Engineer: The binder covers a surface of helix, strand and loop, mixing exposed hydrophobic side chains with positive charges, on a bacterial Pleckstrin homology domain-containing protein from Microbacteriaceae.

The target sequence is MSNRNTLVIDGDLLRVRPRGLDRFWCFRRELAVPLASISEVRVLPKKGVARGLRTLGLDLGFKISGTYYAEGSVNFWNYRAAGPLLAITLAPAQEGFTHLFLSVGDPEELRERIEKARAARR

The starting design, a 94-residue minibinder, is HKYKYKFFKDEDEGGLFLIEGNKLIKAAVGFEELPNGYIHVPIQVNIYKLDGKKIKRQVSTENFEKEFKKEKTDYDEIVEYLLDKVDEVIKKNQ

Backbone model:
Amino acid sequence: MSNRNTLVIDGDLLRVRPRGLDRFWCFRRELAVPLASISEVRVLPKKGVARGLRTLGLDLGFKISGTYYAEGSVNFWNYRAAGPLLAITLAPAQEGFTHLFLSVGDPEELRERIEKARAARR
Amino acid sequence: HKYKYKFFKDEDEGGLFLIEGNKLIKAAVGFEELPNGYIHVPIQVNIYKLDGKKIKRQVSTENFEKEFKKEKTDYDEIVEYLLDKVDEVIKKNQ
């Protein structure tokens, strides 16, 4: 299971930090979003997610990093095969991103942690 | 004349970048083990035009790939492959 992002719940924020080289391929060290802006957190198979067109980033096939446009939204990817991804939907969009599609070590555990943090902050 | 690349490596991938004039070259190499005893080594080389410190546009994207026998492959061979392809793309875009 590919762990390409460190996610930190920091007060009212979720901080997403690409690991290692992925900081470079994503053109960023961190994306911080308010927990209040997270409208949905899901664990999805990669095949169930439309990647779309790359604007800035890297696509090696098994590895997808950077900024992508699909179905009317601009989305952040940092994914390395194989396995499911953590999908975070933002409403309103943050830094222009509507969806985050992330490889993490334990997607279900992290989804549950984010959901608990969202509930505690409501 | 003088340009500098920074090579870096993580678990199953490597990469480099260099700045030459108003261009930023970013190249990545991946490592994907295949069931047949080979390693699939894709490379993507991207060239971006800079305006100051900002990326103005992507100029070029080139993809390469090669399979290496697992028991014969060392890190230096993969780095040489990456560097050869980066040099090729730079030469193409002069």

Analyst: All structures and binding effects here are computed, not measured. Each trial makes one swap in the incumbent, the best binder so far.

Engineer: Would ordering p.Leu16Trp give me a better binder than I have now?

Analyst: No, a much worse one is predicted. The binder's Leu16, on strand 2, has no steady target contact, and with tryptophan the complex cannot be modelled confidently. The large ring may disturb the binder's own packing.

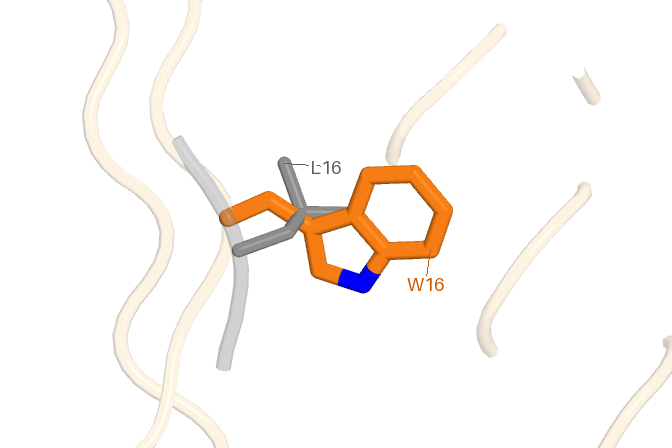
The p.Leu16Trp variant on the earlier pose, old side chain gray and new orange, with no target residue (otherwise blue) close enough to draw. The close-ups each come from a single predicted structure, whose polar contacts are dashed; the text goes by what most predictions agree on, which may be fewer bonds.

Engineer: If I drop p.Ala28Val from the panel, do I miss a better binder?

Analyst: No, predicted binding declines sharply. Ala28, on binder strand 3, packs against the target's Trp25, Leu58 and Leu60. Valine leaves the pose uncertain, perhaps because a branched side chain overfills that space.

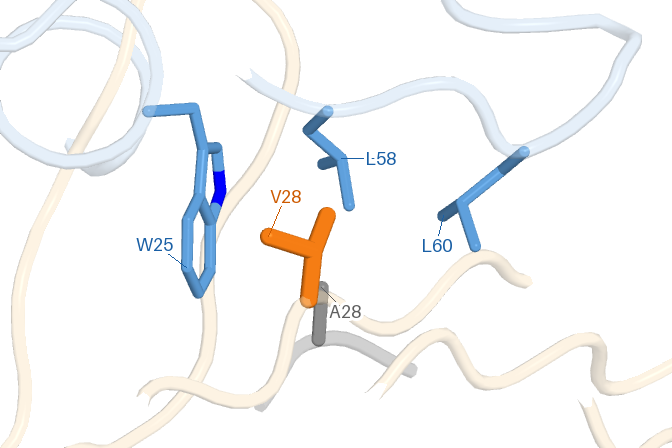
The p.Ala28Val variant on the earlier pose, with target Trp25, Leu58 and Leu60.

Engineer: Does p.Asn46Gln reduce affinity for the target?

Analyst: Yes, predicted affinity decreases. Asn46, on binder strand 4, only grazes target Arg54, Gly57 and Leu58. Glutamine gives no reliable pose, so the longer amide may fit poorly.

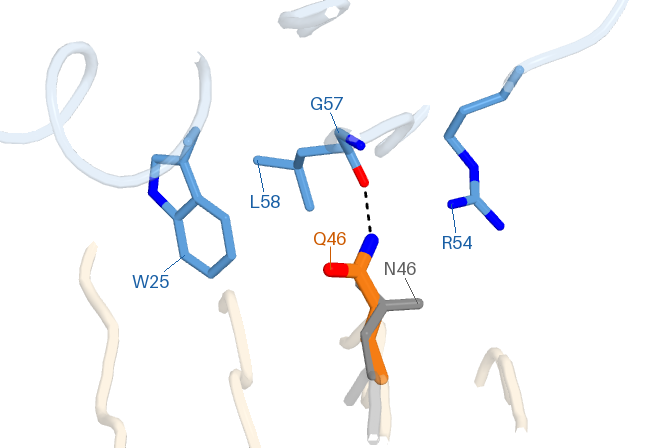
The p.Asn46Gln swap with target Trp25, Arg54, Gly57 and Leu58.

Engineer: In the model, does p.Tyr48Ile tighten or loosen the complex?

Analyst: It loosens the modelled complex greatly. The binder's Tyr48, on strand 4, lies against target Phe27 and Leu56. With isoleucine the placement is doubtful, suggesting that hydrophobicity cannot replace the ring's reach and flat face.

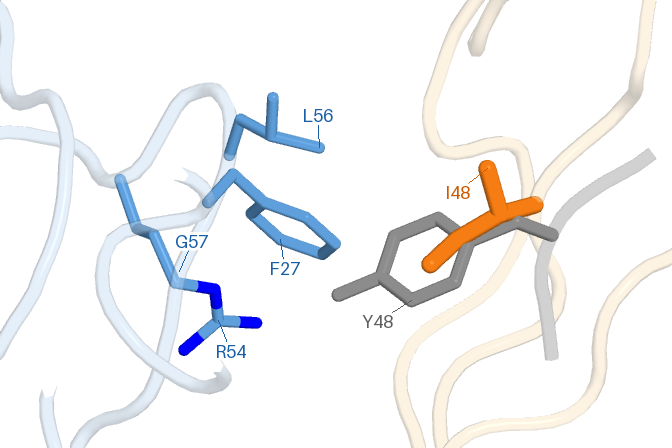
The p.Tyr48Ile swap with target Phe27, Arg54, Leu56 and Gly57.

Engineer: What would you expect p.Gly30Val to do to binding strength?

Analyst: Probably strengthen it, and this variant becomes the incumbent. Gly30, on binder strand 3, hardly reaches target Leu60 and Phe62. Valine packs against Phe62, plausibly filling a gap while suiting the strand. The binder's Glu13 and Lys26 gain packing on target Arg80 and Trp25 respectively, while its Phe8 leaves Trp25. A hydrogen bond to target Arg54 passes from binder Gln58 to Gln44.

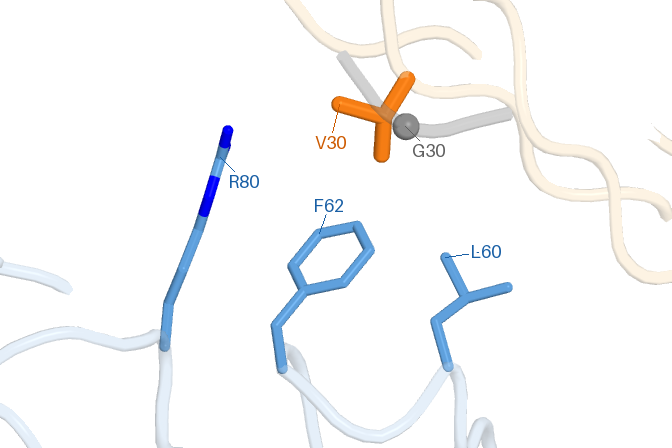
The p.Gly30Val swap with target Leu60, Phe62 and Arg80.

Engineer: Would p.Gly14Ala give me a better binder?

Analyst: No, the prediction is worse. Gly14, on binder strand 2, brushes target Leu21 and Trp25, whereas alanine holds no steady contact. Despite packing gains elsewhere, binder Glu13 stops packing on target Arg80. Even a methyl group may shift this stretch of backbone.

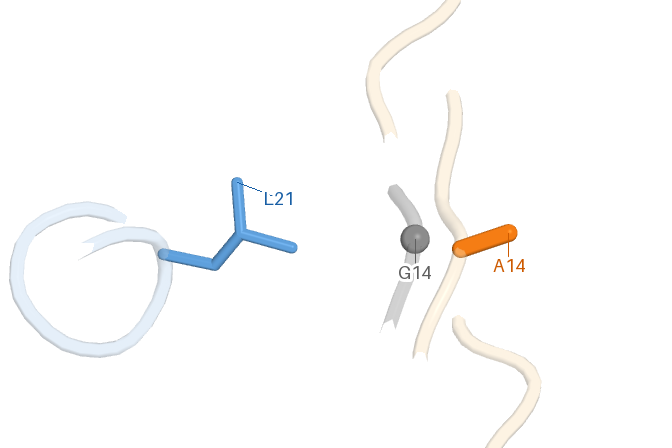
The p.Gly14Ala swap with target Leu21.

Engineer: Would leaving out p.Glu13Phe mean missing a better binder?

Analyst: No, expected binding falls steeply. Glu13, on binder strand 2, sits near the target's like-charged Asp22 but packs against and forms salt bridges with Lys63 and Arg80. Phenylalanine cannot pair with those charges, which may be why no dependable pose emerges.

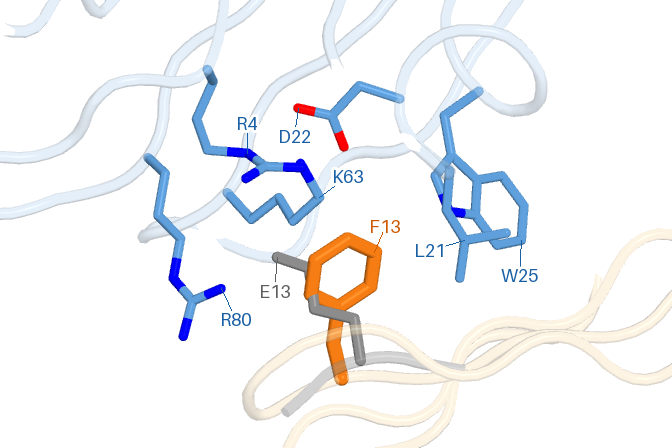
The p.Glu13Phe swap with target Arg4, Leu21, Asp22, Trp25, Lys63 and Arg80.

Engineer: Does p.Gln44Leu lower affinity?

Analyst: Yes, computed affinity drops. Gln44, on binder strand 4, hydrogen-bonds to target Arg54 and the Asp59 backbone while packing on Leu58 and Leu60. Leucine keeps the packing but neither bond, so the amide seems to matter. Binder Ala28 also loses target Leu58.

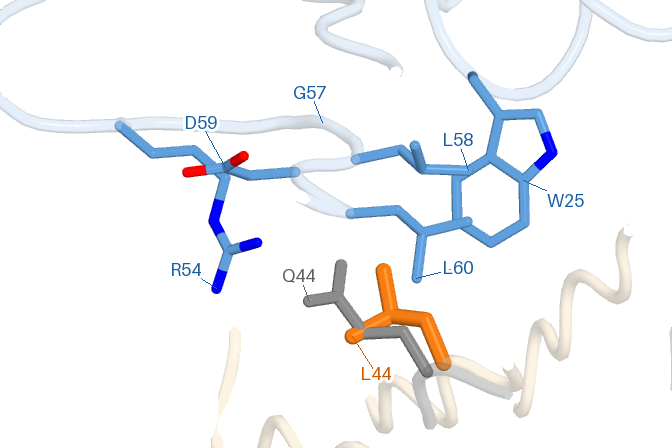
The p.Gln44Leu swap with target Trp25, Arg54, Gly57, Leu58, Asp59 and Leu60.

Engineer: Does p.Gly14Glu tighten or loosen the modelled complex?

Analyst: It loosens it greatly in the prediction. The binder glycine's light touch on target Leu21 and Trp25 gives way to an unresolved pose. Taken with alanine, this suggests that the position needs glycine's smallness or backbone freedom.

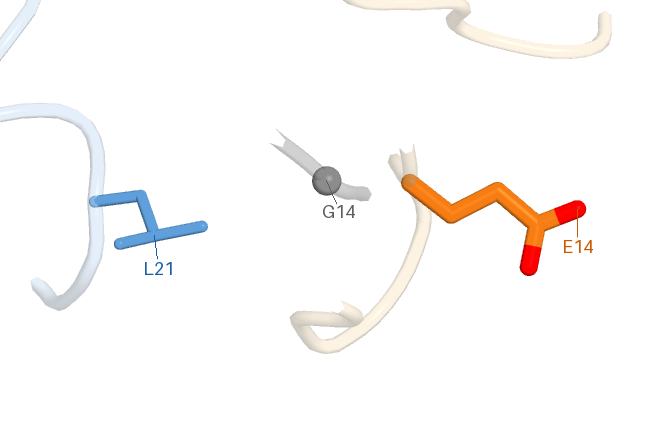
The p.Gly14Glu swap with target Leu21.

Engineer: What effect on binding do you expect from p.Glu11Pro?

Analyst: Probably weaker binding. Glu11, in a binder loop, only skims target Arg4, and proline makes no lasting contact. Binder Lys26 and Val30 gain packing, but Asp10 loses target Leu21. Proline's rigidity may reshape this acidic loop.

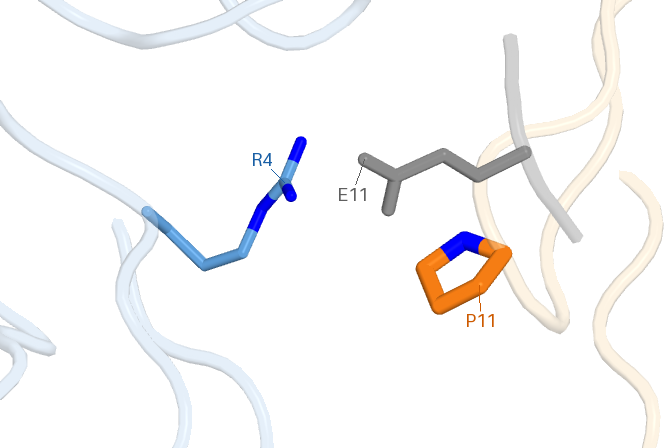
The p.Glu11Pro swap with target Arg4.

Engineer: Would ordering p.Phe17Met get me a better binder?

Analyst: No, a roughly equivalent one is predicted, so the incumbent stays. Phe17, on binder strand 2, rests against target Phe24 and Trp25, while methionine keeps no steady contact. That aromatic packing appears dispensable here.

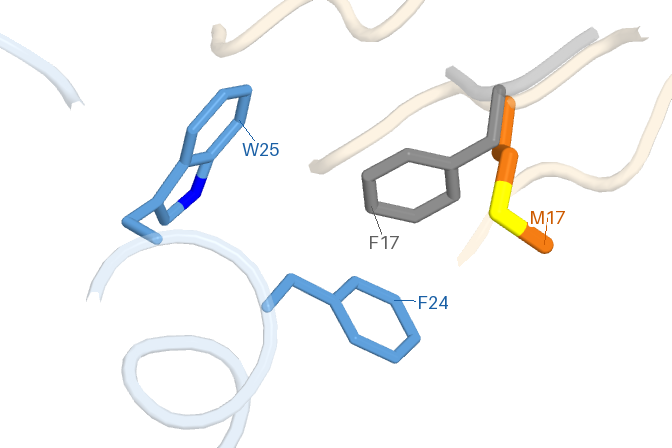
The p.Phe17Met swap with target Phe24 and Trp25.

Engineer: Suppose I drop p.Glu13Asp. Do I miss a better binder?

Analyst: No, predicted binding declines. Aspartate keeps the salt bridges to target Lys63 and Arg80, and stays near Asp22, but loses glutamate's packing. Binder Asp12 also loses its bridge to Arg80. Length evidently matters alongside charge.

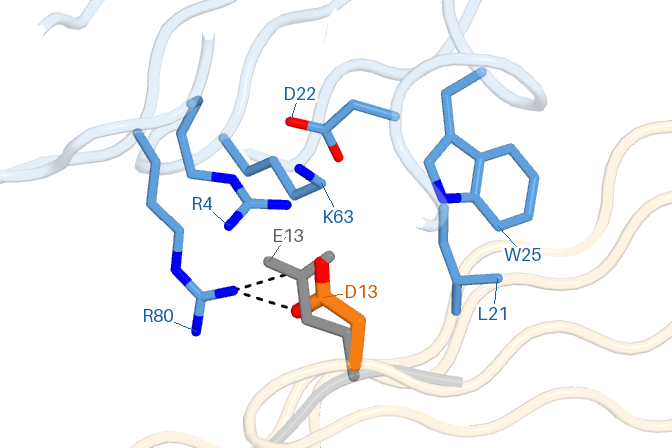
The p.Glu13Asp swap with target Arg4, Leu21, Asp22, Trp25, Lys63 and Arg80.

Engineer: Does p.Lys26Leu reduce affinity?

Analyst: No, predicted affinity rises substantially, making this the incumbent. Lys26, on binder strand 3, hydrogen-bonds to the target's Phe24 backbone and packs on Trp25 and Phe27. Leucine keeps only the Phe27 contact, so the contacts alone don't explain the gain. Possibly this aromatic patch prefers a neighbour whose charge need not be stripped of water.

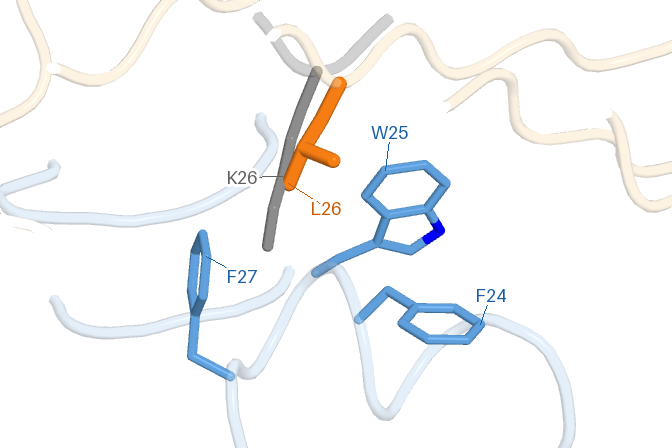
The p.Lys26Leu swap with target Phe24, Trp25 and Phe27.

Engineer: Is the modelled complex tighter or looser with p.Thr61Glu?

Analyst: The model makes it looser. Thr61, on binder strand 5, hydrogen-bonds to target Arg54, and glutamate forms a salt bridge instead. That exchange doesn't explain the loss, though glutamate may cost more to desolvate and suit the strand less.

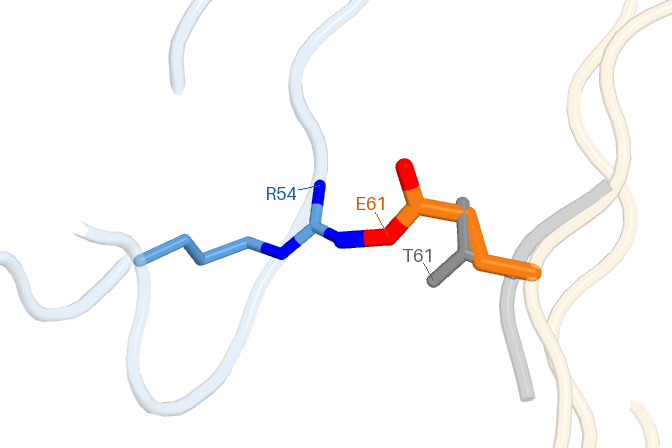
The p.Thr61Glu swap with target Arg54.

Engineer: What should I expect p.Phe17Val to do to binding?

Analyst: Probably weaken it. Valine loses the packing on target Phe24 and Trp25, although binder Phe8 picks up Phe24. Methionine lost the same contacts harmlessly in an earlier incumbent, so valine's shortness or branching may be the problem.

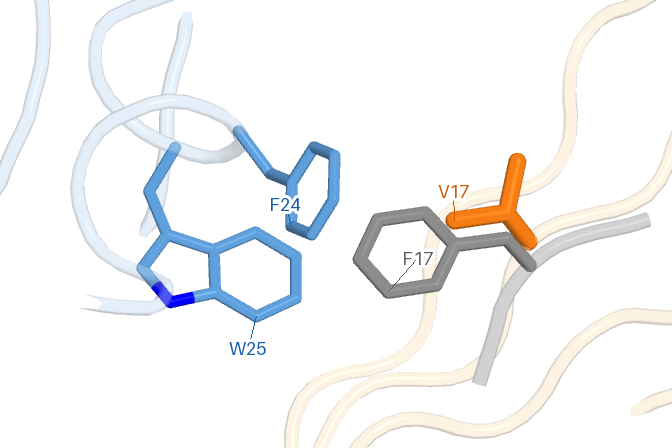
The p.Phe17Val swap with target Phe24 and Trp25.

Engineer: Would p.Asp12Glu give me a better binder than the incumbent?

Analyst: No, a far worse one is predicted. Asp12, in the binder's acidic loop, forms a salt bridge with target Arg80, which glutamate only grazes. Binder Asp10 also loses target Leu21, and binder Glu13 loses a bridge it has by now to target Arg4. One extra methylene seems to misalign the whole cluster.

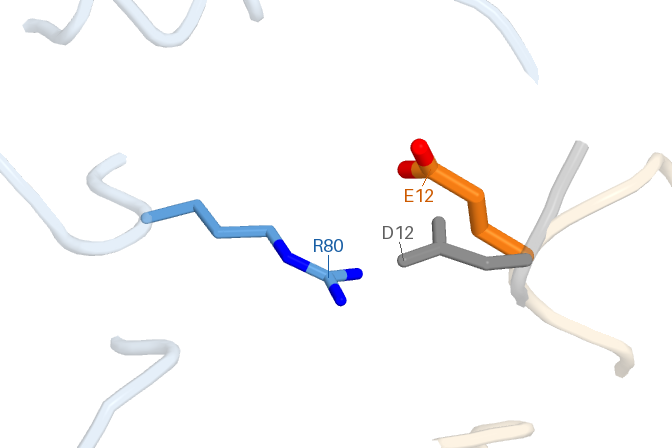
The p.Asp12Glu swap with target Arg80.

Engineer: If p.Asn46His comes off the panel, do I miss a better binder?

Analyst: No, computed binding declines. Histidine turns asparagine's faint contacts into packing on target Gly57 and Leu58, but binder Tyr48 loses the hydrogen bond it makes to the Gly57 backbone in the incumbent. The ring may crowd out that bond.

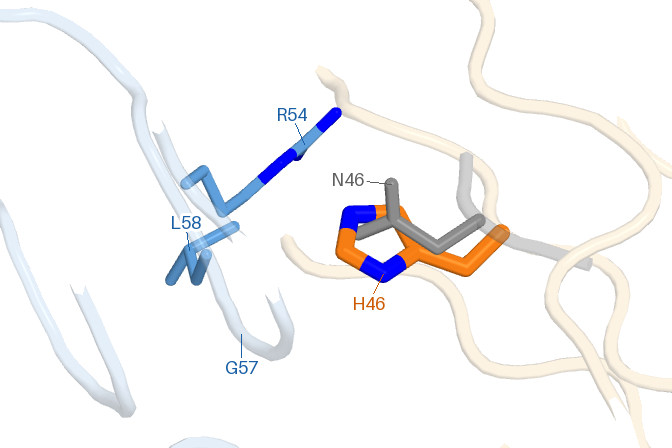
The p.Asn46His swap with target Arg54, Gly57 and Leu58.

Engineer: Does p.Asn46Gln reduce affinity in the present incumbent?

Analyst: Yes, predicted affinity decreases again. Glutamine now hydrogen-bonds to the target's Gly57 backbone, but binder Tyr48 loses its own bond there. The bond to target Arg54 also moves from binder Gln44 to Gln58. Both larger replacements for Asn46 seem to compete with Tyr48.

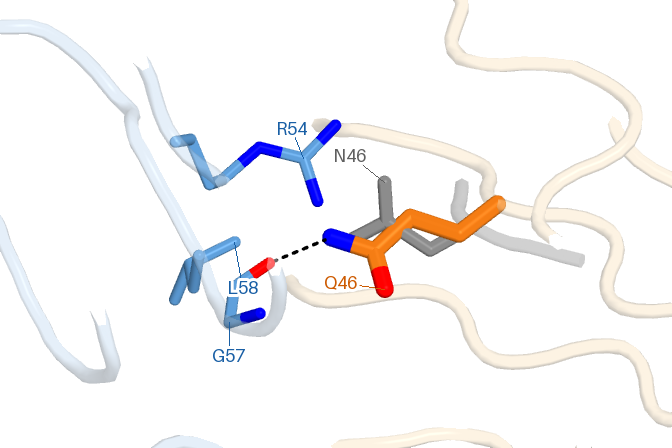
The p.Asn46Gln swap with target Arg54, Gly57 and Leu58.

Engineer: In the model, does p.Gln58Met tighten or loosen the complex?

Analyst: It tightens the modelled complex and becomes the incumbent. Gln58, on binder strand 5, has only glancing contact with target Arg54, Leu56 and Gly57. Methionine packs on Arg54, plausibly along its nonpolar stem. Binder Gln44 loses its bond to Arg54, while Asn46 gains one to the target's Gly57 backbone without displacing Tyr48.

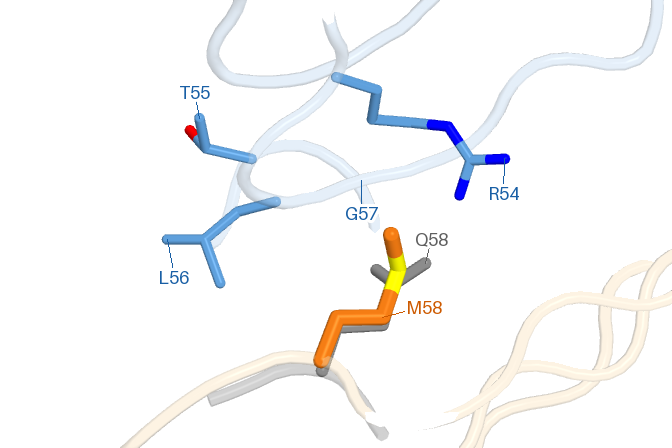
The p.Gln58Met swap with target Arg54, Thr55, Leu56 and Gly57.

Engineer: Which design is best overall?

Analyst: The one carrying p.Gly30Val, p.Lys26Leu and p.Gln58Met. It is predicted to bind far better than the start, with a confidently modelled interface.

Its sequence is HKYKYKFFKDEDEGGLFLIEGNKLILAAVVFEELPNGYIHVPIQVNIYKLDGKKIKRMVSTENFEKEFKKEKTDYDEIVEYLLDKVDEVIKKNQ

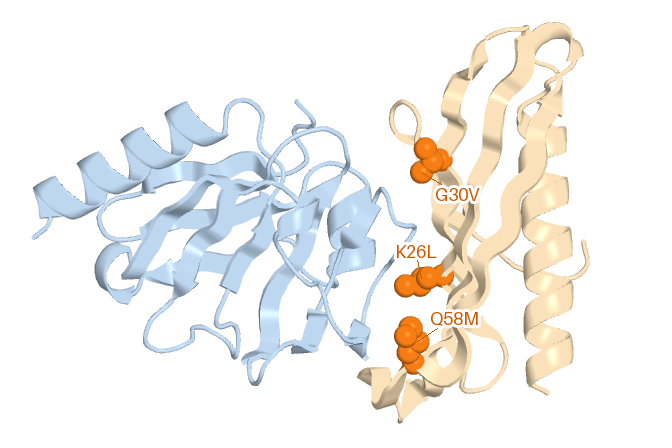
The final complex, target pale blue and binder pale orange, with side chains that differ from the start as orange spheres.

Engineer: What does this target want from a binder?

Analyst: The predictions favor hydrophobic side chains sized to each site: binder Leu26 and Tyr48 against target Phe27, small Ala28 against Trp25 and Leu58, Val30 against Phe62, and Met58 against Arg54. Facing target Phe24 and Trp25, binder position 17 does about as well with methionine as with phenylalanine, but worse with valine.

They also favor acids of particular lengths, with binder Asp12 meeting target Arg80 and binder Glu13 meeting Arg4, Lys63 and Arg80. Neutral polar groups suit the rest: binder Gln44 bonds to the target's Asp59 backbone, binder Asn46 and Tyr48 to its Gly57 backbone, and binder Thr61 to its Arg54.

In the binder, the predictions argue against replacing Gly14, putting proline at 11, adding bulk at 16, 28 or 46, or placing lysine at 26 or glutamate at 61. A new contact is no guarantee of better predicted binding, especially when it costs a neighbour its own.